How does a small antibody domain hold a surface where greasy side chains sit among charges of both signs? A flat hydrophobic face would reward aromatic bulk, and a charged one would reward salt bridges, but a mixed site demands that each side chain match its immediate neighbours in size, polarity and charge. The target here was a pyridoxamine 5'-phosphate oxidase family protein from Actinomycetota, and the binder was a nanobody, a single heavy-chain variable domain. Both chains are numbered sequentially from their first residue, not by an antibody numbering scheme.

Target sequence: MSIQIALEDLVELAPEYGPSAYAVVGTDAGPPRITHSPVTFTPHGELVVDIGRSSHRALAERPALALLWPATNEQSMSLIVDCEVVGSLDLDDGGEVRLRPTGAVRHRPA

Starting binder sequence: EVQLVESGGGVVQPGGSLRLSCVASRITVRNRWMAWYRQTPGNQRDWLATIFDDGGAVYADSVKGRFTVSRDNAKNTVYLQMNSLRPEDTALYYCRDPLRDYWGQGTLVTVSS

Folding the sequences together gives this model.
């Protein structure tokens, strides 16, 4: 069960979730890349994720990803945020990537 | 409807240069990721380069140092400058908006002596 979240409410929700999320980065072939990565919310409604070189290379072709903060118990809900990449990538070193959220849902554990 | 129209392809000798253009309509190239791909017969499209919303760019290893992507916001156009061309660069070249998955029709580049 998913509950849509207004994008302007994400900053207010951020303290409820930890400083890291699973970053899900699509690839053209095979399964997506999934890493547990540090994420920061900015005051201007962007996010910053710290991800590796292989994720930067995948994003150069498909500049969208999802962030997942899992629920911590049966009474809490997961947070899923769909994002577009903004700014530049670093295909050699990886590192911080700026993100604009494009959609957000809270998801009840099955 | 969104259109991306590539031009500037043609026949050139090895070692030569070409500049491809991608003119956009119904979307702006300003502050938008735009990408270049190429395709040879019987193969999938290969990613070549992406220009980011802030003007930075990244390149596939096969073209790094020889190709340069740029944009002219006043003309709503993205360019691919191709230098030191080789016979293996012969392909149909496409521009793409990778976030919205819009593609152009392509422009043919032939590198032969």
């Amino acid at each position: 069960m998913s509950i849509q979240i207004a994008l302007e409410d994400l900053v207010e929700l951020a303290p409820e979730y930890g400083p890291s999320a699973y970053a899900v980065v699509g690839t053209d072939a095979g399964p997506p890349r999934i890493t547990h990565s540090p994420v920061t919310f900015t005051p201007h409604g962007e996010l910053v994720v710290d991800i590796g070189r292989s994720s930067h290379r995948a994003l150069a072709e498909r500049p969208a990803l999802a962030l997942l903060w899992p629920a911590t118990n049966e009474q809490s809900m997961s947070l899923i945020v769909d994002c577009e990449v903004v700014g530049s990538l670093d295909l050699d070193d990886g590192g911080e990537v700026r993100l604009r959220p494009t959609g957000a849902v809270r998801h009840r554990p099955a | 409807e969104v259109q991306l129209v590539e031009s500037g392809g043609g026949v050139v000798q090895p070692g030569g240069s070409l500049r491809l253009s991608c003119v956009a309509s119904r979307i702006t190239v300003r502050n938008r990721w735009m990408a270049w791909y190429r395709q040879t017969p019987g193969n999938q499209r290969d990613w070549l380069a992406t220009i980011f919303d802030d003007g930075g760019a990244v390149y596939a290893d096969s073209v790094k140092g020889r190709f340069t992507v740029s944009r002219d916001n006043a003309k709503n156009t993205v360019y691919l400058q191709m230098n030191s061309l080789r016979p293996e660069d012969t392909a149909l070249y496409y521009c793409r908006d990778p976030l919205r998955d819009y593609w152009g029709q392509g422009t043919l580049v032939t590198v032969s002596s």

The target's site offered hydrophobic surface at Ala60, Pro63, Val85, Val86, Leu89 and Leu91, with acidic Glu61, Glu84 and Asp92 and basic Arg62, Arg98 and Arg100 close by. In the starting binder, Trp33, Trp47, Phe52, Pro98 and Leu99 covered much of the greasy surface, while binder Arg100 formed a salt bridge with target Glu84. The structures and the rankings described here were all computed, and only experiments could confirm them.

The first design carried Val29Phe, in the first binding loop (CDR1). Val29 had made no lasting contact with the target. The design ranked about level with the starting binder, which remained the incumbent. Phe29 found no lasting contact either. Elsewhere, binder Val58 gained contact with target Leu89 while Asp53 lost its contact with Val86. A larger side chain probably changed little because it still lay away from the target.

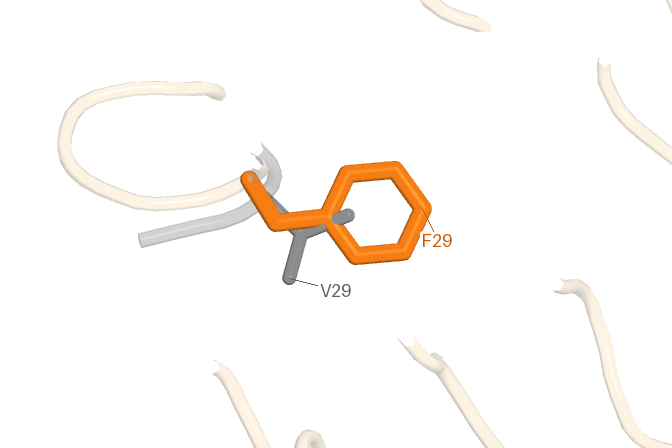
Close-up of Val29Phe, with the old side chain in gray and the new one in orange; target residues would be blue, but none is close enough to be drawn. The close-ups each come from a single predicted structure, whose polar contacts are dashed; some don't hold up in repeat predictions, and the text doesn't count them.

Gly56Ser altered the second binding loop (CDR2), where Gly56 only grazed target Ser88. This design ranked lower than the incumbent, so the glycine stayed. The model gave no reliable placement for Ser56, so its contacts cannot be read. One plausible inference is that the added side chain was less easily accommodated than glycine's single hydrogen.

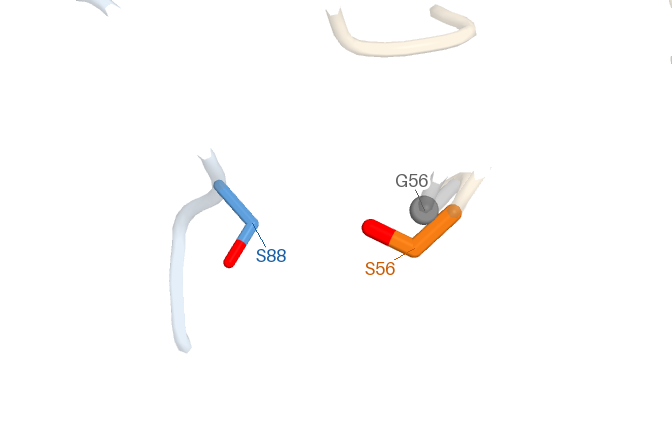
Close-up of Gly56Ser beside target Ser88.

Gly56Glu/Leu99Ile combined a change at the same glycine with one in the third binding loop (CDR3), where Leu99 lay against target Pro63 and Glu84. The pair was predicted to bind far worse, and the incumbent was unchanged. Neither new residue was placed reliably. A large, charged side chain at 56 may have been costly, but the paired mutations leave the blame unassigned.

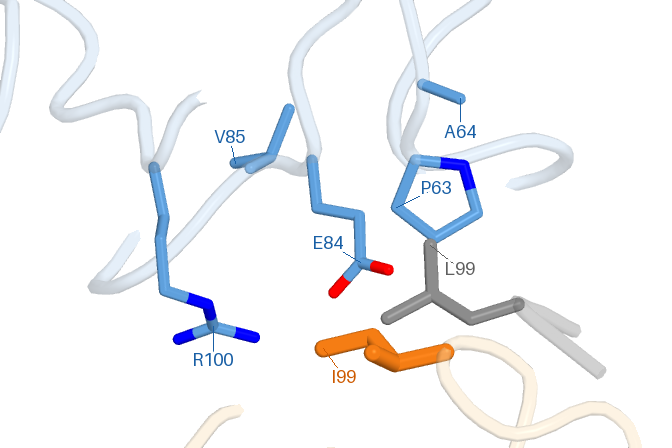
Close-up of Leu99Ile from the paired design, with target Pro63, Ala64, Glu84, Val85 and Arg100.

Asp53Glu lengthened an acidic side chain in CDR2. Asp53 had touched target Val86 and hydrogen-bonded to the backbone of Gly87. The mutation was predicted to stabilize the complex, and Glu53 was carried forward in the new incumbent. It kept the contact with Val86 but now formed a salt bridge with target Arg100. Binder Tyr37 also gained a hydrogen bond to Glu61, although Asp54 lost its contact with Gly87. The likely benefit was reach: one extra carbon brought the negative charge to a basic partner.

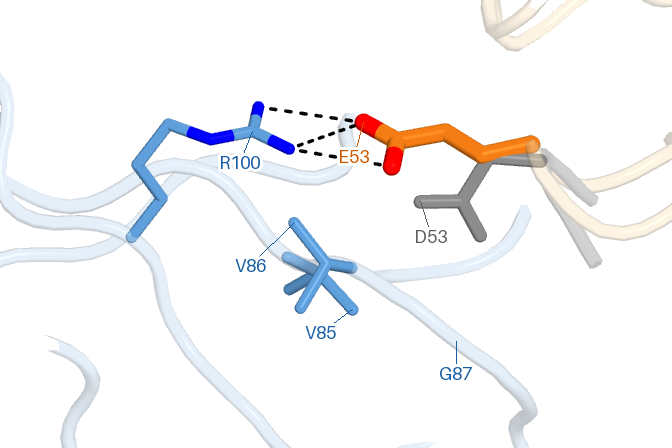
Close-up of Asp53Glu, with target Val85, Val86, Gly87 and Arg100.

Phe52Gly/Pro98Leu changed two contact residues together. Phe52, in CDR2, had covered target Gly87, Ser88 and Leu89, and Pro98, in CDR3, had rested against Pro63. The design was a far poorer predicted binder and was set aside. No trustworthy position emerged for either replacement. Gly52 removed an entire aromatic side chain, a probable loss of hydrophobic contact, but the share due to Leu98 cannot be separated.

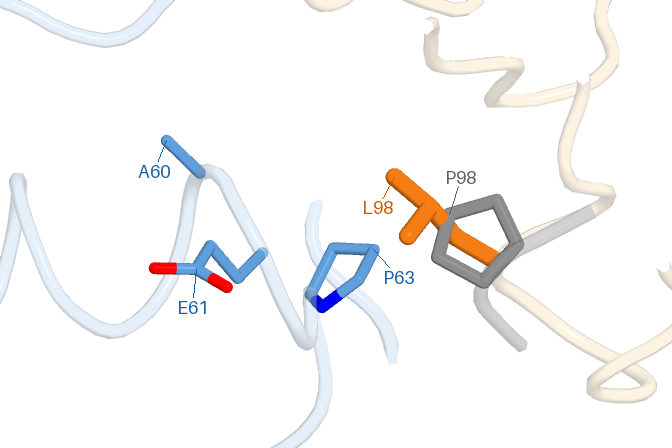
Close-up of Pro98Leu from the paired design, laid onto the earlier design's pose, with target Ala60, Glu61 and Pro63.

Phe52Trp tested a bigger aromatic against the same Gly87, Ser88 and Leu89 surface. It ranked lower than the incumbent, which kept Phe52. Trp52 still touched Gly87 and Ser88 but no longer Leu89. Three contacts elsewhere also vanished: Tyr37 with Glu61, Glu53 with Val86, and Arg96 with the backbone of Glu61. The extra bulk may have fitted poorly and disturbed its surroundings.

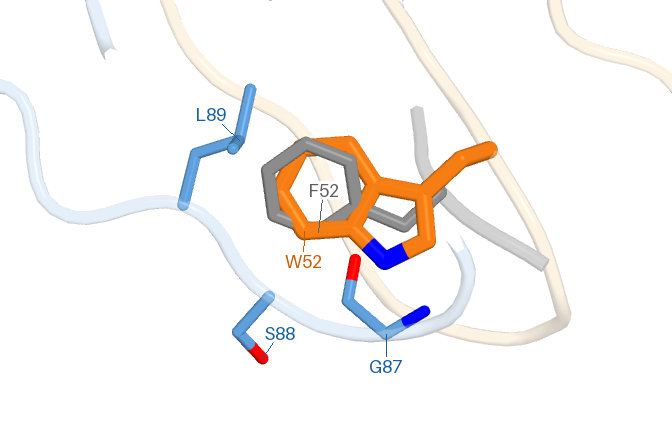
Close-up of Phe52Trp, with target Gly87, Ser88 and Leu89.

Met34Lys/Phe52Leu paired a CDR1 residue without lasting target contact with another replacement for Phe52. This design ranked higher, and both mutations entered the incumbent. Lys34 still made no lasting contact, and Leu52 touched only Ser88. Glu53 now lay near target Glu84, and binder Asp61 near Asp92, both pairings of like charge. These contacts do not explain the gain. A smaller hydrophobic residue at 52 may have suited the site, but the benefit belongs to the pair as tested.

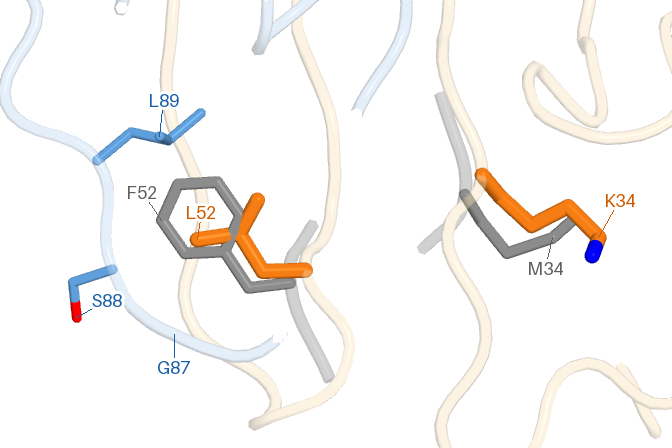
Close-up of Met34Lys and Phe52Leu, with target Gly87, Ser88 and Leu89.

Tyr59Arg/Leu99Glu put a charge at two positions. Tyr59, in CDR2, had grazed target Leu91, while Leu99 still covered Pro63 and Glu84. The design was predicted to bind far worse, leaving the incumbent in place. The binder shifted on the target: the backbone of Arg59 hydrogen-bonded with the backbones of Gly87 and Leu89, Glu99 had no lasting contact, and Trp33 exchanged its contacts with Val85 and Leu89 for one with Ala64. An acidic side chain was probably unwelcome near Pro63 and acidic Glu84, though the double change prevents a firm assignment.

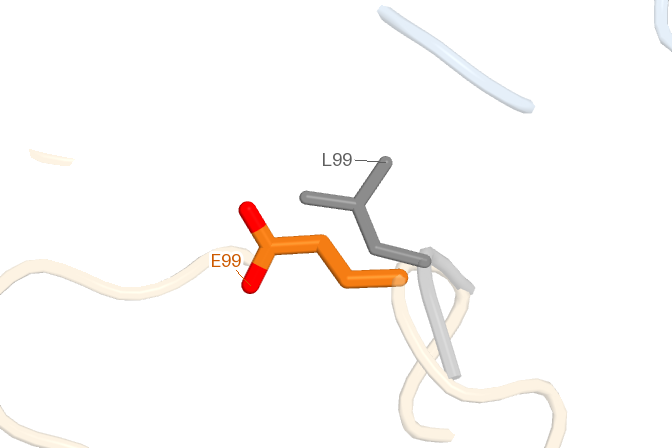
Close-up of Leu99Glu from the paired design, with the old binder laid onto the new pose and no target residue close enough to be drawn.

Trp33Met replaced a large CDR1 aromatic that touched target Pro63, Val85 and Leu89 and hydrogen-bonded to the backbone of Val85. The mutation was predicted to improve binding, and Met33 joined the incumbent. Met33 kept Pro63 and Val85 but gave up Leu89 and the hydrogen bond. Leu52 now reached Gly87 and Leu89 instead of Ser88, the backbone of Asp54 paired with that of Val86, and Glu53 no longer sat near Glu84. A slimmer, flexible hydrophobic side chain may have let the neighbouring loop settle closer.

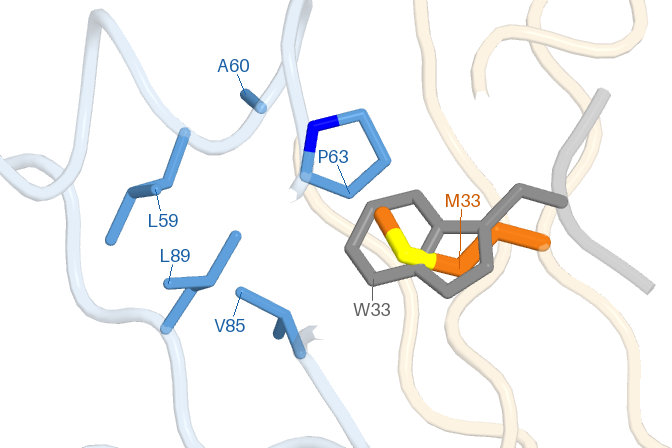
Close-up of Trp33Met, with target Leu59, Ala60, Pro63, Val85 and Leu89.

Glu53Lys reversed the charge at a residue that, in the incumbent, touched Val86, hydrogen-bonded with its backbone and formed the salt bridge with target Arg100. The design ranked far lower, and Glu53 was retained. The binder adopted a different pose, in which Lys53 hydrogen-bonded to the backbones of target Ser88 and Glu96 and lay against Glu96 and Arg98. Losing the attraction to Arg100, and placing a positive charge where that arginine had been met, probably disfavoured the original arrangement.

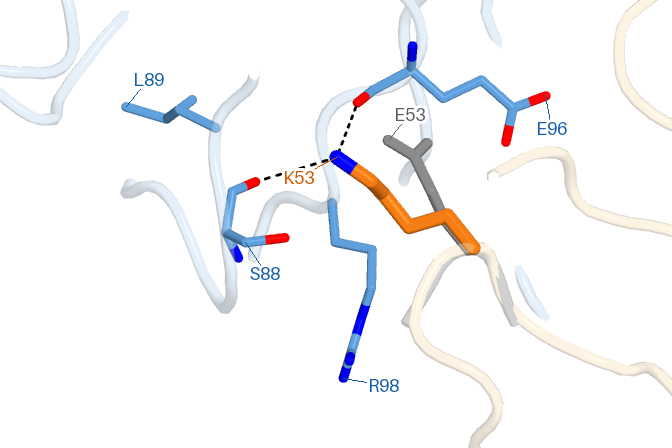
Close-up of Glu53Lys, with the old binder laid onto the new pose and target Ser88, Leu89, Glu96 and Arg98 shown.

Leu99Ile, now made alone, exchanged one hydrophobic side chain for another of equal size. Leu99 had touched Pro63 and Glu84. Even so, the design was a far poorer predicted binder, and the incumbent kept its leucine. Ile99 touched the same two residues, but Asp54 lost both its backbone pairing with Val86 and a salt bridge with target Arg98, while Leu52 moved from Gly87 back to Ser88. Since size and polarity hardly changed, the different branching of the side chain is the likeliest cause.

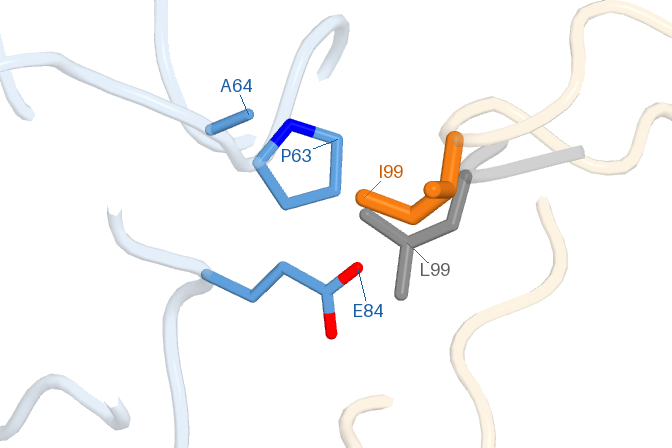
Close-up of Leu99Ile as a single mutation, with target Pro63, Ala64 and Glu84.

Glu53Leu removed the charge from the residue that bridged to Arg100 while keeping a side chain of moderate size. It was predicted to destabilize the complex, though less severely than the lysine had, and Glu53 stayed. Leu53 touched Val85 and Val86 and preserved the backbone pairing with Val86. It could not form the salt bridge, and Arg96 lost its hydrogen bond to the backbone of Glu61. Hydrophobic contact apparently did not repay the lost charge pairing.

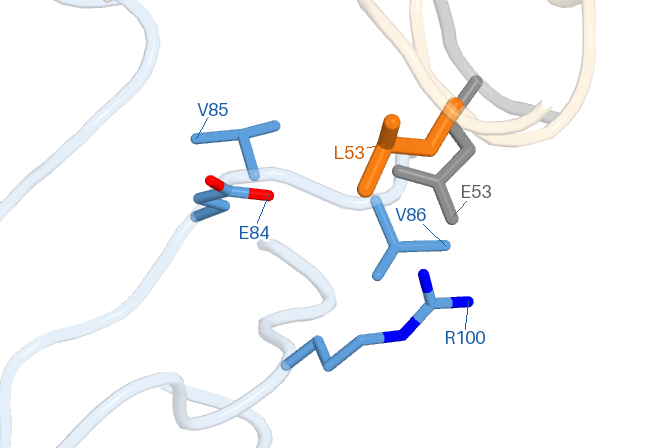
Close-up of Glu53Leu, with target Glu84, Val85, Val86 and Arg100.

Glu53Asp restored the starting residue within the improved binder, keeping the negative charge of the side chain that met Arg100 but shortening it. The design ranked far lower than the incumbent, which kept Glu53. Asp53 had no dependable placement in the model. Its shorter reach probably made the pairing with Arg100 harder to sustain, so charge alone was not enough.

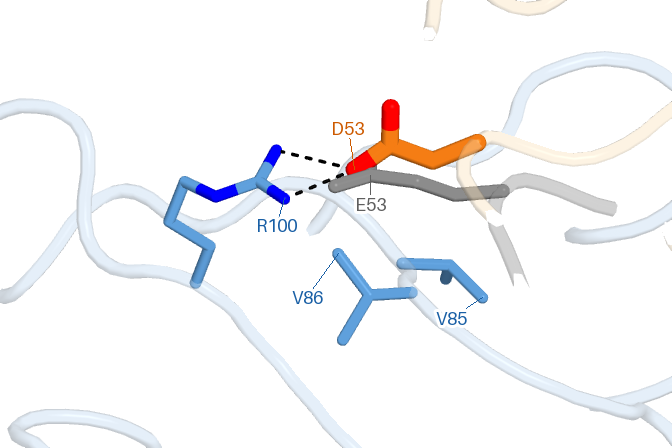
Close-up of Glu53Asp, with target Val85, Val86 and Arg100.

Tyr59Ser trimmed away an aromatic ring that had only grazed target Leu91. Despite that slight contact, the mutation was predicted to weaken binding greatly, and Tyr59 remained. Ser59 grazed Leu91 as well, while Arg96 lost its hydrogen bond to the backbone of Glu61. The direct contacts do not account for so large a drop; the tyrosine may have supported the loop from within the binder.

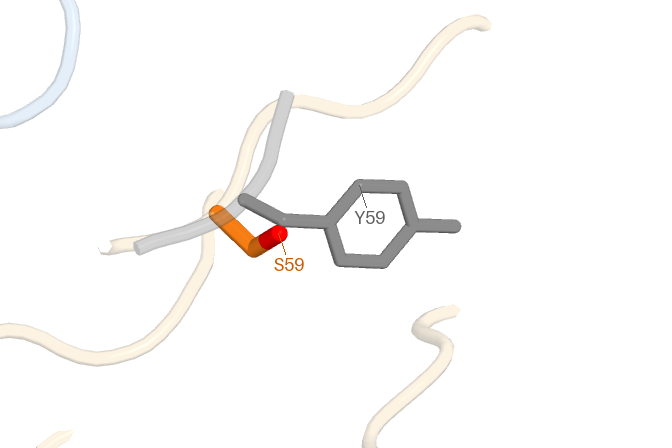
Close-up of Tyr59Ser, with no target residue close enough to be drawn.

Pro98Thr replaced the CDR3 proline that rested against target Pro63. This single mutation made a far poorer predicted binder, and the incumbent held. Thr98 could not be placed with confidence. Threonine is more polar and lacks proline's rigid ring, so a loss of both loop stiffness and hydrophobic contact is a reasonable inference.

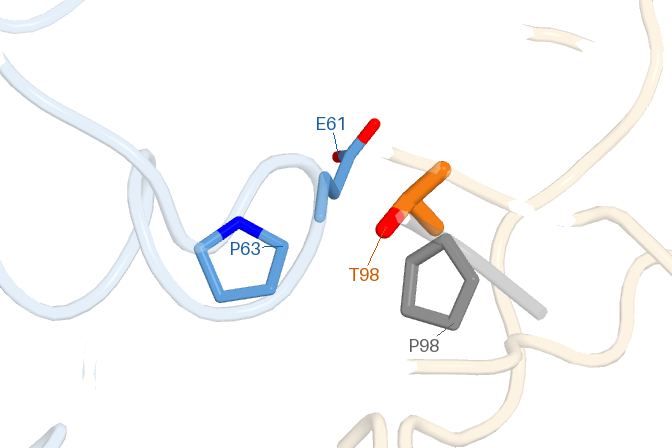
Close-up of Pro98Thr, with target Glu61 and Pro63.

Arg30Gly removed a long, positively charged side chain from CDR1, one with no lasting contact to the target. The design ranked higher than the incumbent and replaced it. Gly30 made no lasting contact either, and Met33 lost its contact with Val85. Nothing in these contacts explains the improvement.

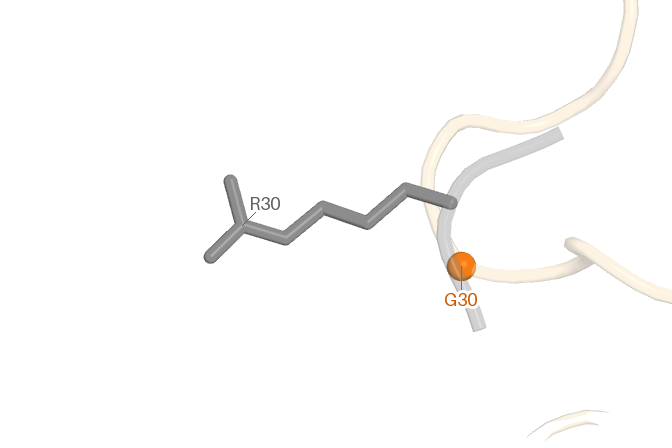
Close-up of Arg30Gly, with the old binder laid onto the new pose and no target residue close enough to be drawn.

That design was the overall best, and it ranked far higher than the starting binder. It combined Arg30Gly, Trp33Met, Met34Lys, Phe52Leu and Asp53Glu.

Final binder sequence: EVQLVESGGGVVQPGGSLRLSCVASRITVGNRMKAWYRQTPGNQRDWLATILEDGGAVYADSVKGRFTVSRDNAKNTVYLQMNSLRPEDTALYYCRDPLRDYWGQGTLVTVSS

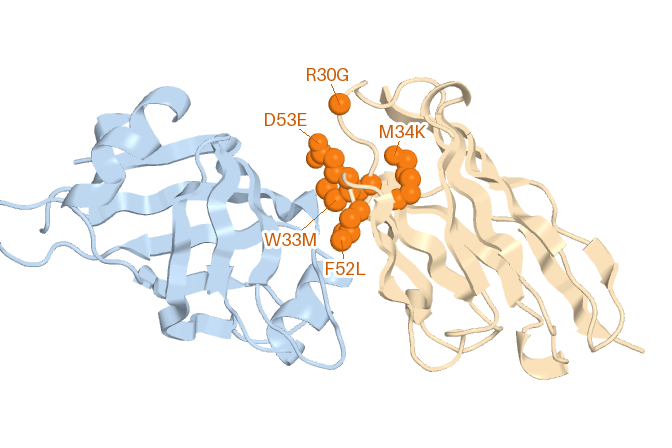
The whole final complex, with the target in pale blue, the binder in pale orange and the side chains that differ from the start shown as orange spheres.

Taken together, the predictions favor a binder that meets this target with moderate hydrophobic side chains and precisely placed charges. At binder position 53, glutamate was the best residue tried: it pairs with target Arg100, whereas aspartate appears too short, leucine lacks the charge and lysine reverses it. Nearby, Asp54 is modelled in a salt bridge with Arg98, a contact worth preserving although the residue itself was never varied.

Position 99 calls for leucine against Pro63 and Glu84. Isoleucine alone was predicted to be much worse, and glutamate also fared badly, though only alongside another mutation. Position 98 favors proline against Pro63; threonine alone was a poor substitute, while the evidence against leucine is clouded by its partner mutation. At position 33, methionine was preferred to tryptophan, and at 52 tryptophan was disfavoured relative to phenylalanine. Leucine at 52 looks suitable beside Gly87 and Leu89, but its gain came together with Met34Lys.

Contact alone is an incomplete guide. Tyr59 should be kept despite barely meeting the target, and Gly56 is best left without a side chain, since serine was predicted to be worse. Removing Arg30 was favorable for reasons the contacts do not show. Trp47 against Ala60, Glu61 and Leu91, and the hydrogen bonds from Thr50 and Arg96 to the backbones of Ala60 and Glu61, complete the modelled interface; they were not tested by mutation, but are sensible to retain. The changes to avoid are added bulk at 52, a shortened, neutral or reversed charge at 53, and even conservative-looking substitutions at 99.